# Editing a minibinder against the doublecortin domain of oxygen-regulated protein 1

The target is a doublecortin domain of human oxygen-regulated protein 1.

Target sequence: KRISFYKSGDPQFGGVRVVVNPRSFKSFDALLDNLSRKVPLPFGVRNISTPRGRHSITRLEELEDGESYLCSHGRKVQPVDLD

The site consists mostly of two loops, one largely nonpolar and one rich in basic residues. The design is a helical minibinder of 67 residues.

Starting design: SMREMRAARLTPRGKRLLDQLEKASGERARRIIRRLNRVFDELRALGEPETASIGDEIVEDIVEAAQ

Co-folded model of the target and the binder:
């Protein structure tokens, strides 16, 4: 799956594209660790949500190919208009 | 600079403590929160009050989730 990740509340951050599959990441926590190195957030990426910020993603299988998601430092998410 | 080096070490230390706090309860959790507060105070002293405030919010979120 090719998935785009953006920073919550920051439409100027251009996002990162990540290939997510069982070979790339063994767990959801492994994905969060990788994103923490790429997405500048204090204390790391601690949450991933849908673009409108309404649903937190907690498992790798919930991610959909070609979709975009928001990275944030907590459950409170500031939406970004990703189109 | 030494200021930049100290700040660069504080956020990884804070992250490790926050990860530990998610797994802790009782007295251990209180000890971890005290250590986190020292990290956040140092961040404020180094000119990073917004980062410290985010850390406070994360602690609040973790504590509330444990209720």
């Amino acid at each position: 799956k090719r998935i785009s990740f953006y920073k919550s509340g920051d439409p100027q951050f251009g996002g990162v594209r990540v290939v997510v599959n069982p070979r790339s990441f063994k767990s959801f926590d492994a994905l969060l660790d990788n994103l923490s190195r790429k997405v500048p957030l204090p204390f790391g990426v601690r949450n991933i949500s849908t673009p409108r910020g309404r649903h937190s993603i907690t498992r790798l299988e919930e991610l959909e190919d070609g979709e975009s998601y928001l990275c944030s430092h907590g459950r409170k998410v500031q939406p970004v208009d990703l189109d | 600079s030494m200021r930049e080096m100290r700040a660069a070490r504080l956020t990884p230390r804070g992250k490790r403590l926050l990860d530990q706090l998610e797994k802790a309860s009782g007295e251990r959790a209180r000890r971890i929160i005290r250590r986190l507060n020292r990290v956040f105070d140092e961040l404020r002293a180094l000119g990073e009050p917004e980062t410290a405030s985010i850390g406070d919010e994360i602690v609040e979120d973790i504590v509330e989730a444990a209720q």

On the target, the nonpolar loop includes Pro42, Phe43 and Gly44, with Arg46 on a nearby strand, and the basic loop runs from His73 to Lys76. All structures and outcomes here are computed predictions, untested by experiment. Each mutant edits the binder and is compared with the parent sequence, meaning the best design so far.

## Asp19→Gln

Q: True or false: relative to the parent sequence, Asp19→Gln would favor binding.

A: False; predicted binding is about the same. In helix 1, Asp19 forms a salt bridge with the target's Arg46, whereas glutamine only grazes the target's Asp33. That bridge therefore seems dispensable. The edit is not kept.

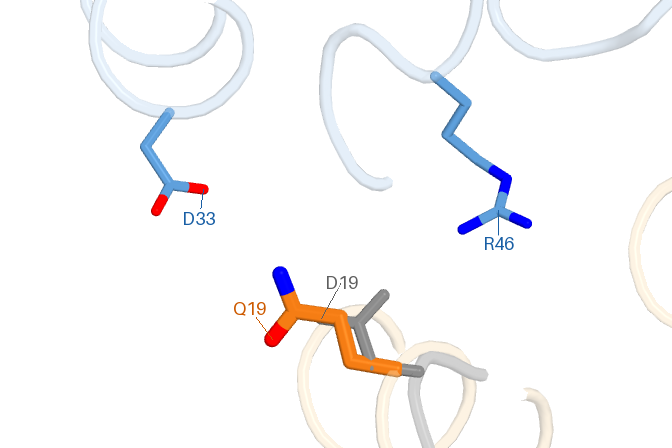
Asp19→Gln near target Asp33 and Arg46, with the old side chain gray, the new one orange and target residues blue. The close-ups each come from a single predicted structure, whose polar contacts are dashed; the text follows the consensus of the predictions, so the two can differ.

## Leu18→Glu + Glu22→Trp

Q: Where does Leu18→Glu + Glu22→Trp land relative to the parent sequence?

A: Far below it in the predictions, with no reliable bound structure. In helix 1 of the parent, Leu18 rests against target Phe43 and Glu22 pairs with target Arg46. Placing a charge beside the ring or removing the salt bridge could each be costly. Both edits are dropped.

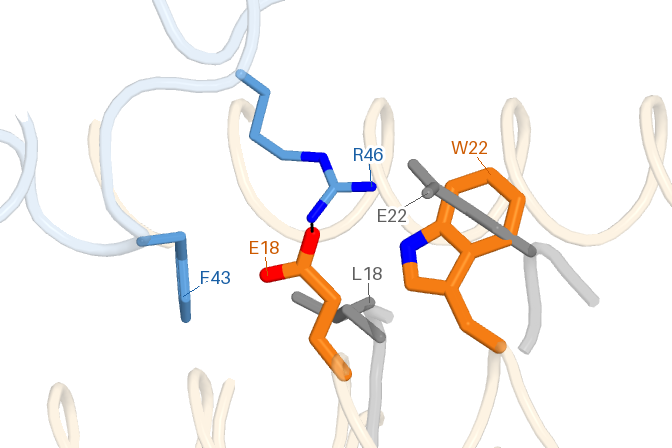
Leu18→Glu + Glu22→Trp with target Phe43 and Arg46.

## Asp61→Glu

Q: What does Asp61→Glu do to affinity for the target?

A: It raises predicted affinity. Asp61, in helix 3, hardly reaches target Gly74 and Arg75. Glutamate lies against both and hydrogen-bonds to the Arg75 backbone. The charge is unchanged, so the extra reach is the likely benefit. The edit is carried forward.

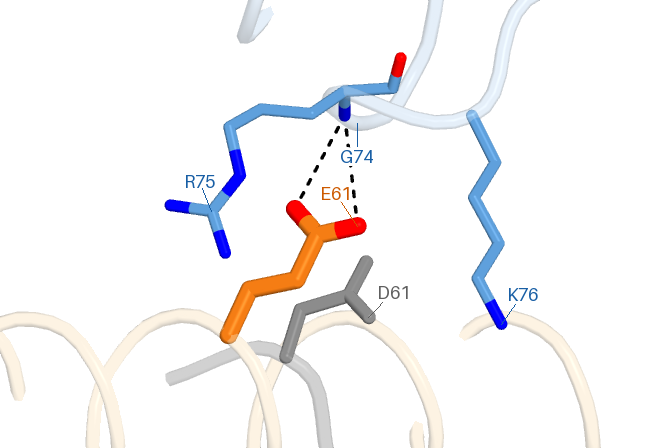
Asp61→Glu with target Gly74, Arg75 and Lys76.

## Ile54→Gln

Q: Is Ile54→Gln expected to keep, gain or lose binding?

A: It is expected to gain binding. Both side chains reach from helix 3 to target Pro42 and His73, but the binder's Thr11 and Thr51 now meet Pro42 too. The binder may be settling more closely around that loop. Gln54 joins the parent sequence.

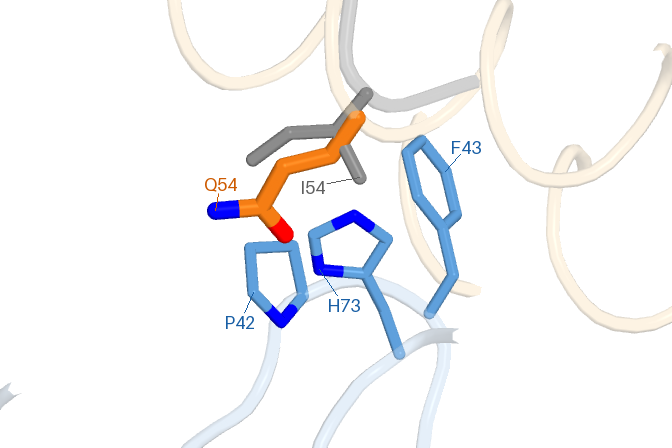
Ile54→Gln with target Pro42, Phe43 and His73.

## Thr11→Trp

Q: Judge the Thr11→Trp mutant: does binding drop?

A: No, modelled binding holds steady. Thr11, in helix 1, touches target Pro42 and Phe43. Tryptophan retains only Pro42, which the binder's Gln54 no longer reaches. The large ring brings no net benefit and is not kept.

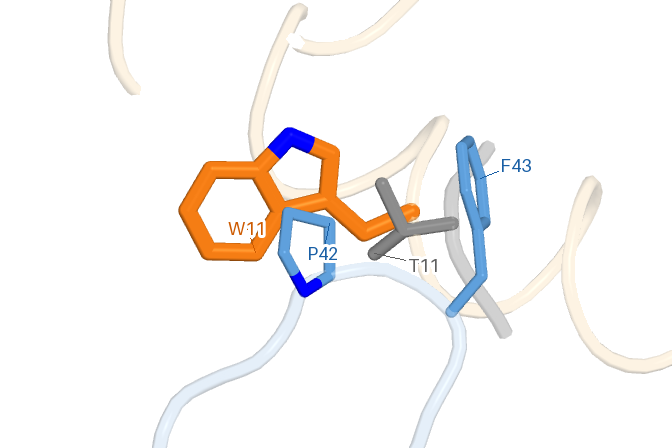
Thr11→Trp with target Pro42 and Phe43.

## Thr11→Ile

Q: Does Thr11→Ile improve or worsen binding?

A: Neither; it is predicted to be neutral. Isoleucine is branched like threonine and preserves the contacts with target Pro42 and Phe43, suggesting that the hydroxyl is unnecessary. Elsewhere, binder Lys15 loses target Gly44 and binder Gln54 loses target Pro42. The parent sequence is unchanged.

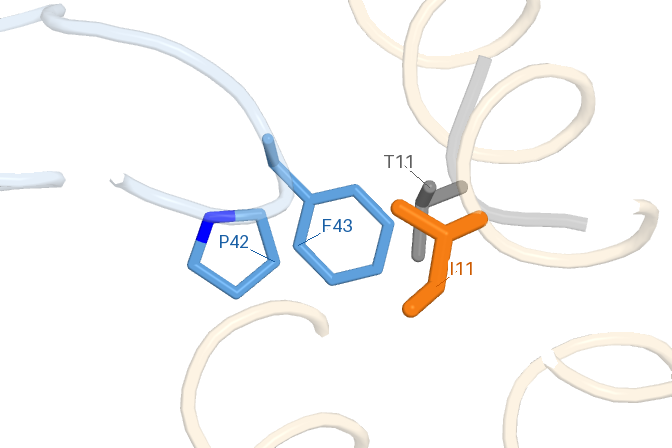
Thr11→Ile with target Pro42 and Phe43.

## Ile58→Arg

Q: True or false: Ile58→Arg would favor binding.

A: False; it is predicted to disfavor binding strongly, and no dependable complex emerges. Ile58, in helix 3, nestles against target Phe43, Arg46 and His73. Arginine probably spoils that nonpolar fit while bringing a positive charge close to another. Isoleucine stays.

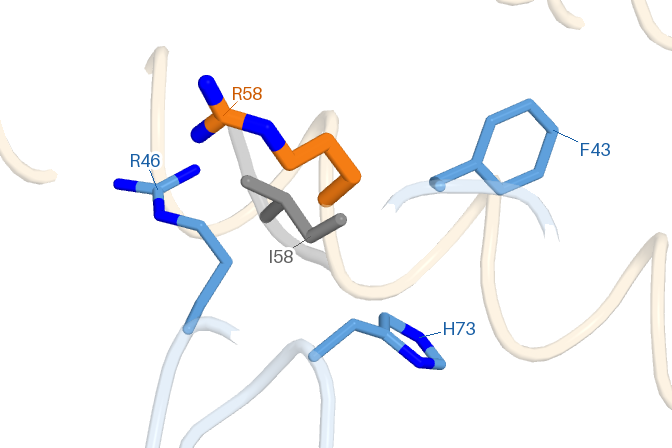
Ile58→Arg with target Phe43, Arg46 and His73.

## Thr11→Ile + Lys15→Tyr

Q: Where does Thr11→Ile + Lys15→Tyr land relative to the parent sequence?

A: Far below it in predicted binding, with the binder's placement uncertain. Lys15, in helix 1, lies along target Phe43 and Gly44, close to the like charge of target Arg46. Tyrosine would remove that repulsion, but since Thr11→Ile alone is neutral, the ring may fit poorly with these particular neighbours. This mutant is set aside.

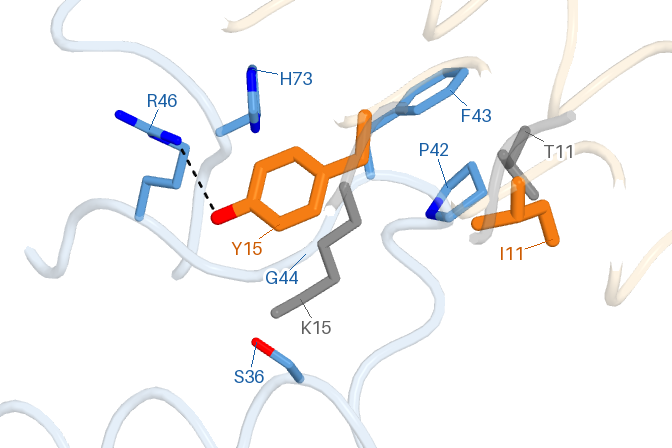
Thr11→Ile + Lys15→Tyr with target Pro42, Phe43, Gly44 and Arg46.

## Thr11→Ile + Lys15→Tyr + Arg30→Glu + Thr51→Ile

Q: What does Thr11→Ile + Lys15→Tyr + Arg30→Glu + Thr51→Ile do to affinity?

A: It raises computed affinity slightly. Tyr15 covers target Phe43 and Gly44 without lysine's positive charge, and Ile11 meets target Pro42 but not Phe43. Ile51, in helix 3, touches both, as threonine does. Position 30, in helix 2, makes no lasting target contact before or after.

Arg30→Glu and Thr51→Ile together thus rescue the previous pair. The added nonpolar surface at 51 is the likelier cause, though neither edit is tested alone. All four are carried forward.

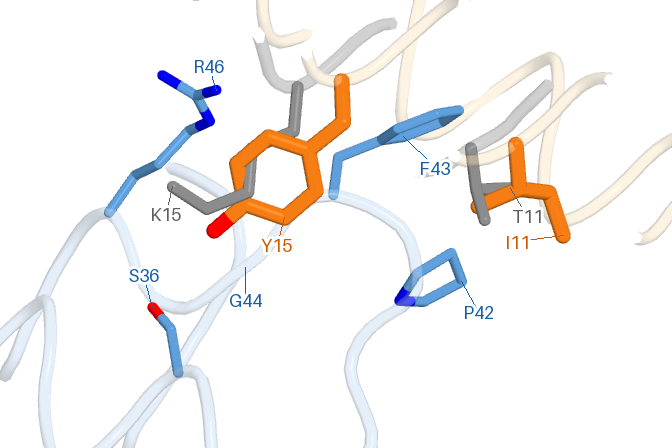
Thr11→Ile + Lys15→Tyr within this mutant, with target Pro42, Phe43, Gly44 and Arg46.

## Ile58→Asn

Q: Is Ile58→Asn expected to keep, gain or lose binding?

A: It is expected to lose a great deal, and no convincing bound arrangement is found. A small, neutral polar residue fares badly here, as arginine does, so charge or bulk alone cannot explain both. Target Phe43, Arg46 and His73 appear to need isoleucine's hydrocarbon surface to lean on. The edit is discarded.

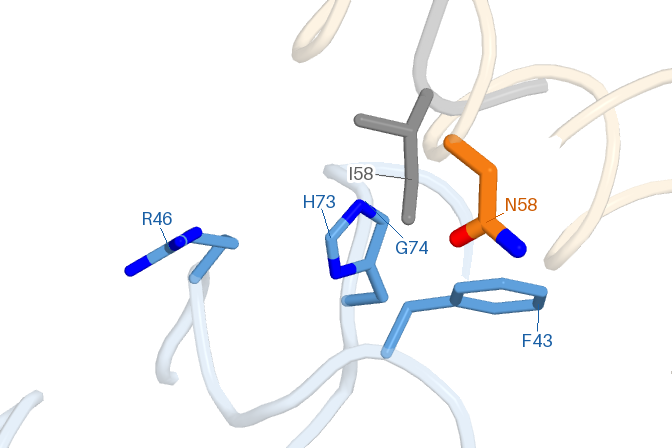
Ile58→Asn with target Phe43, Arg46, His73 and Gly74.

## Tyr15→Lys + Leu18→Ile + Arg35→Glu + Gln54→Met

Q: Judge Tyr15→Lys + Leu18→Ile + Arg35→Glu + Gln54→Met: does binding drop?

A: Yes, predicted binding drops. Lys15 and Ile18 still touch target Phe43, Met54 adds target Pro42 and Phe43 to its His73 contact, and position 35 in helix 2 stays off the interface. However, position 15 loses target Gly44, and binder Asp19 loses its bridge to target Arg46. These losses may outweigh methionine's gains, but no single edit can be blamed. None is kept.

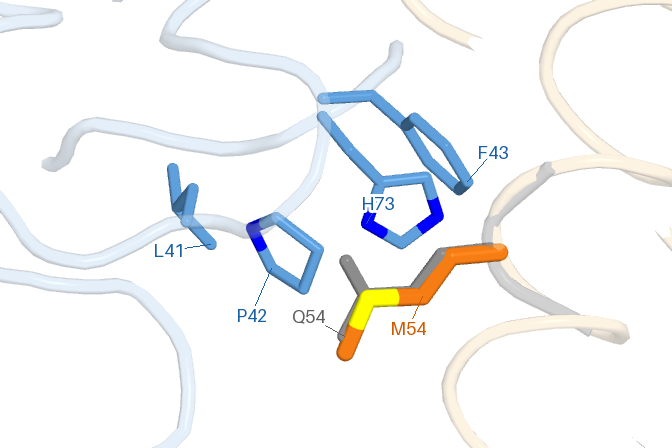
Gln54→Met with target Leu41, Pro42, Phe43 and His73.

## Met5→Arg + Asp19→Asn

Q: Does Met5→Arg + Asp19→Asn improve or worsen binding?

A: It improves modelled binding. Asn19 replaces the salt bridge to target Arg46 with a hydrogen bond, which the longer glutamine tried earlier does not make. Position 5, also in helix 1, has no stable target contact either way. The contacts do not clearly explain the gain, and the credit cannot be divided. Both edits enter the parent sequence.

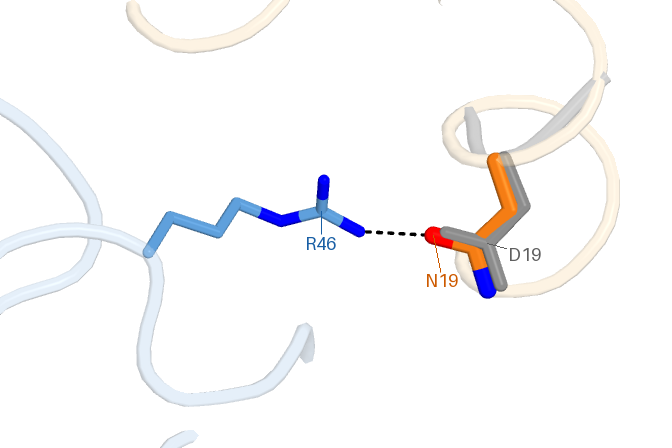
Asp19→Asn with target Arg46.

## Ile51→Met

Q: True or false: Ile51→Met would favor binding.

A: False; it is predicted to disfavor binding. Methionine still meets target Pro42 and Phe43, but farther along helix 3, Glu61 and Glu64 lose the salt bridges they make with target Arg75 in the parent. The longer, unbranched side chain may shift how the helix sits. Ile51 stays.

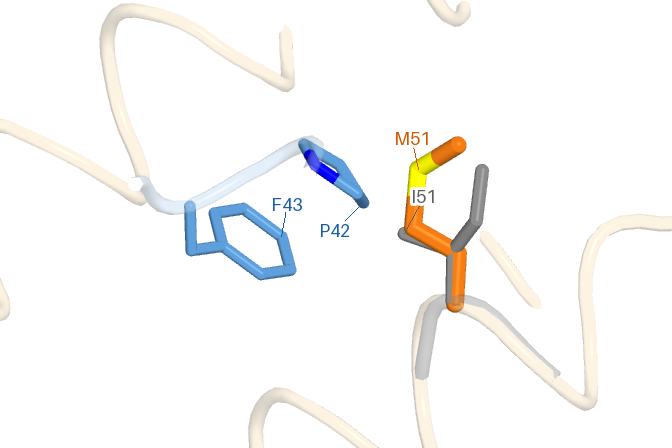
Ile51→Met with target Pro42 and Phe43.

## Ile11→Phe

Q: Where does Ile11→Phe land relative to the parent sequence?

A: Far below it in the predictions. In this parent, Ile11 touches target Pro42 and Phe43, while phenylalanine keeps only Pro42. New contacts appear, including a hydrogen bond from binder Tyr15 to target Asp33, but binder Gln54 and Glu57 lose target His73, and binder Ile58 loses target Arg46.

The ring seems to reposition the binder. Since tryptophan is tolerated in an earlier parent, the room for bulk may depend on the neighbours. The edit is dropped.

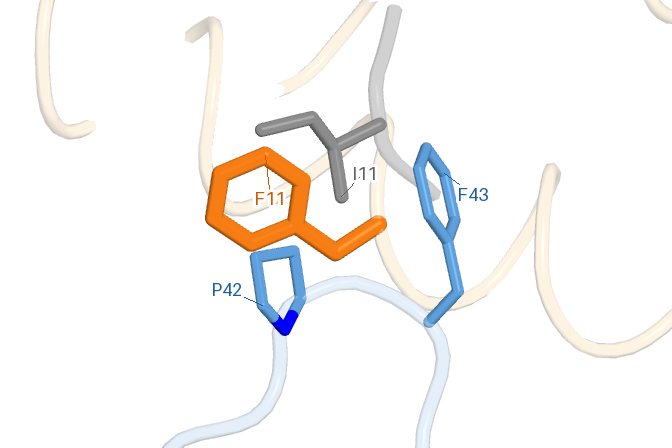
Ile11→Phe with target Pro42 and Phe43.

## Tyr15→Phe + Glu22→Trp + Gln54→Lys + Glu57→Gln

Q: What does Tyr15→Phe + Glu22→Trp + Gln54→Lys + Glu57→Gln do to affinity?

A: It lowers predicted affinity sharply, leaving no trustworthy structure to inspect. In the parent, Glu22 pairs with target Arg46, while Glu57 in helix 3 pairs with target Lys76 and hydrogen-bonds to target His73. The mutant removes both acids, puts lysine where Gln54 meets His73, and strips the hydroxyl from the ring beside target Phe43. A poorer charge match to this basic site is plausible, though no edit is isolated. The parent sequence stands.

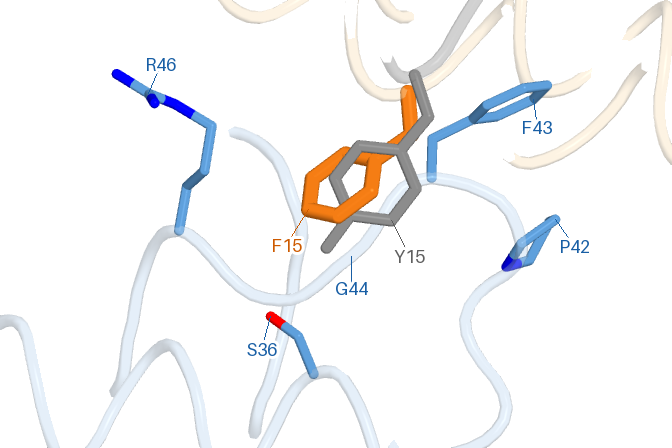
Tyr15→Phe with target Ser36, Phe43, Gly44 and Arg46.

## Tyr15→Lys + Arg35→Gln + Gln54→Glu + Glu61→Asp

Q: Is Tyr15→Lys + Arg35→Gln + Gln54→Glu + Glu61→Asp expected to keep, gain or lose binding?

A: It is expected to lose binding by a wide margin. Lys15 keeps target Phe43 but loses Gly44, Glu54 touches target Pro42 as well as His73, and position 35 remains uninvolved. Asp61 holds the backbone hydrogen bond to target Arg75 but misses Gly74, and the salt bridges from binder positions 61 and 64 to Arg75 disappear. This agrees with the earlier advantage of the longer acid, although the other edits may contribute. None is carried forward.

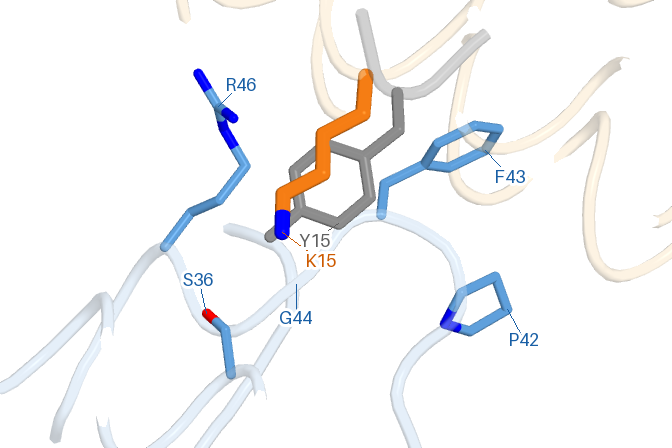
Tyr15→Lys with target Ser36, Phe43, Gly44 and Arg46.

## The resulting design

The best design carries Met5→Arg + Thr11→Ile + Lys15→Tyr + Asp19→Asn + Arg30→Glu + Thr51→Ile + Ile54→Gln + Asp61→Glu. It is predicted to bind far better than the starting design, and its interface is modelled with confidence.

Final sequence: SMRERRAARLIPRGYRLLNQLEKASGERAERIIRRLNRVFDELRALGEPEIASQGDEIVEEIVEAAQ

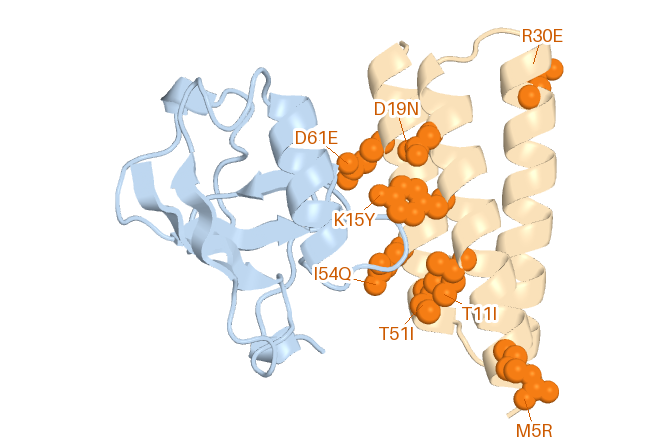
The final complex, with the target pale blue, the binder pale orange and side chains that differ from the start as orange spheres.

## What this target wants from a binder

The predictions favor a largely nonpolar cradle for target Phe43, built from binder Ile11, Tyr15, Leu18, Phe40, Ile51 and Ile58, with Ile11 and Ile51 also covering target Pro42. Neighbours matter here: Tyr15 succeeds only in designs that also carry Ile51 and Glu30.

Around the cradle, they favor acids and neutral amides facing the target's basic residues. Binder Asn19 and Glu22 engage target Arg46, binder Gln54 and Glu57 meet target His73, and Glu57 also pairs with target Lys76. Binder Glu61 and Glu64 hold target Arg75, with glutamate preferred over aspartate at 61.

The predictions argue against polar or charged residues at binder position 58, methionine at 51 and, in the final setting, phenylalanine at 11. They also disfavor combinations that swap Glu22 for tryptophan while adding a charge at 18 or making helix 3 more positive. Overall, they favor side chains that fit the nonpolar loop while leaving helix 3 in contact with the basic one.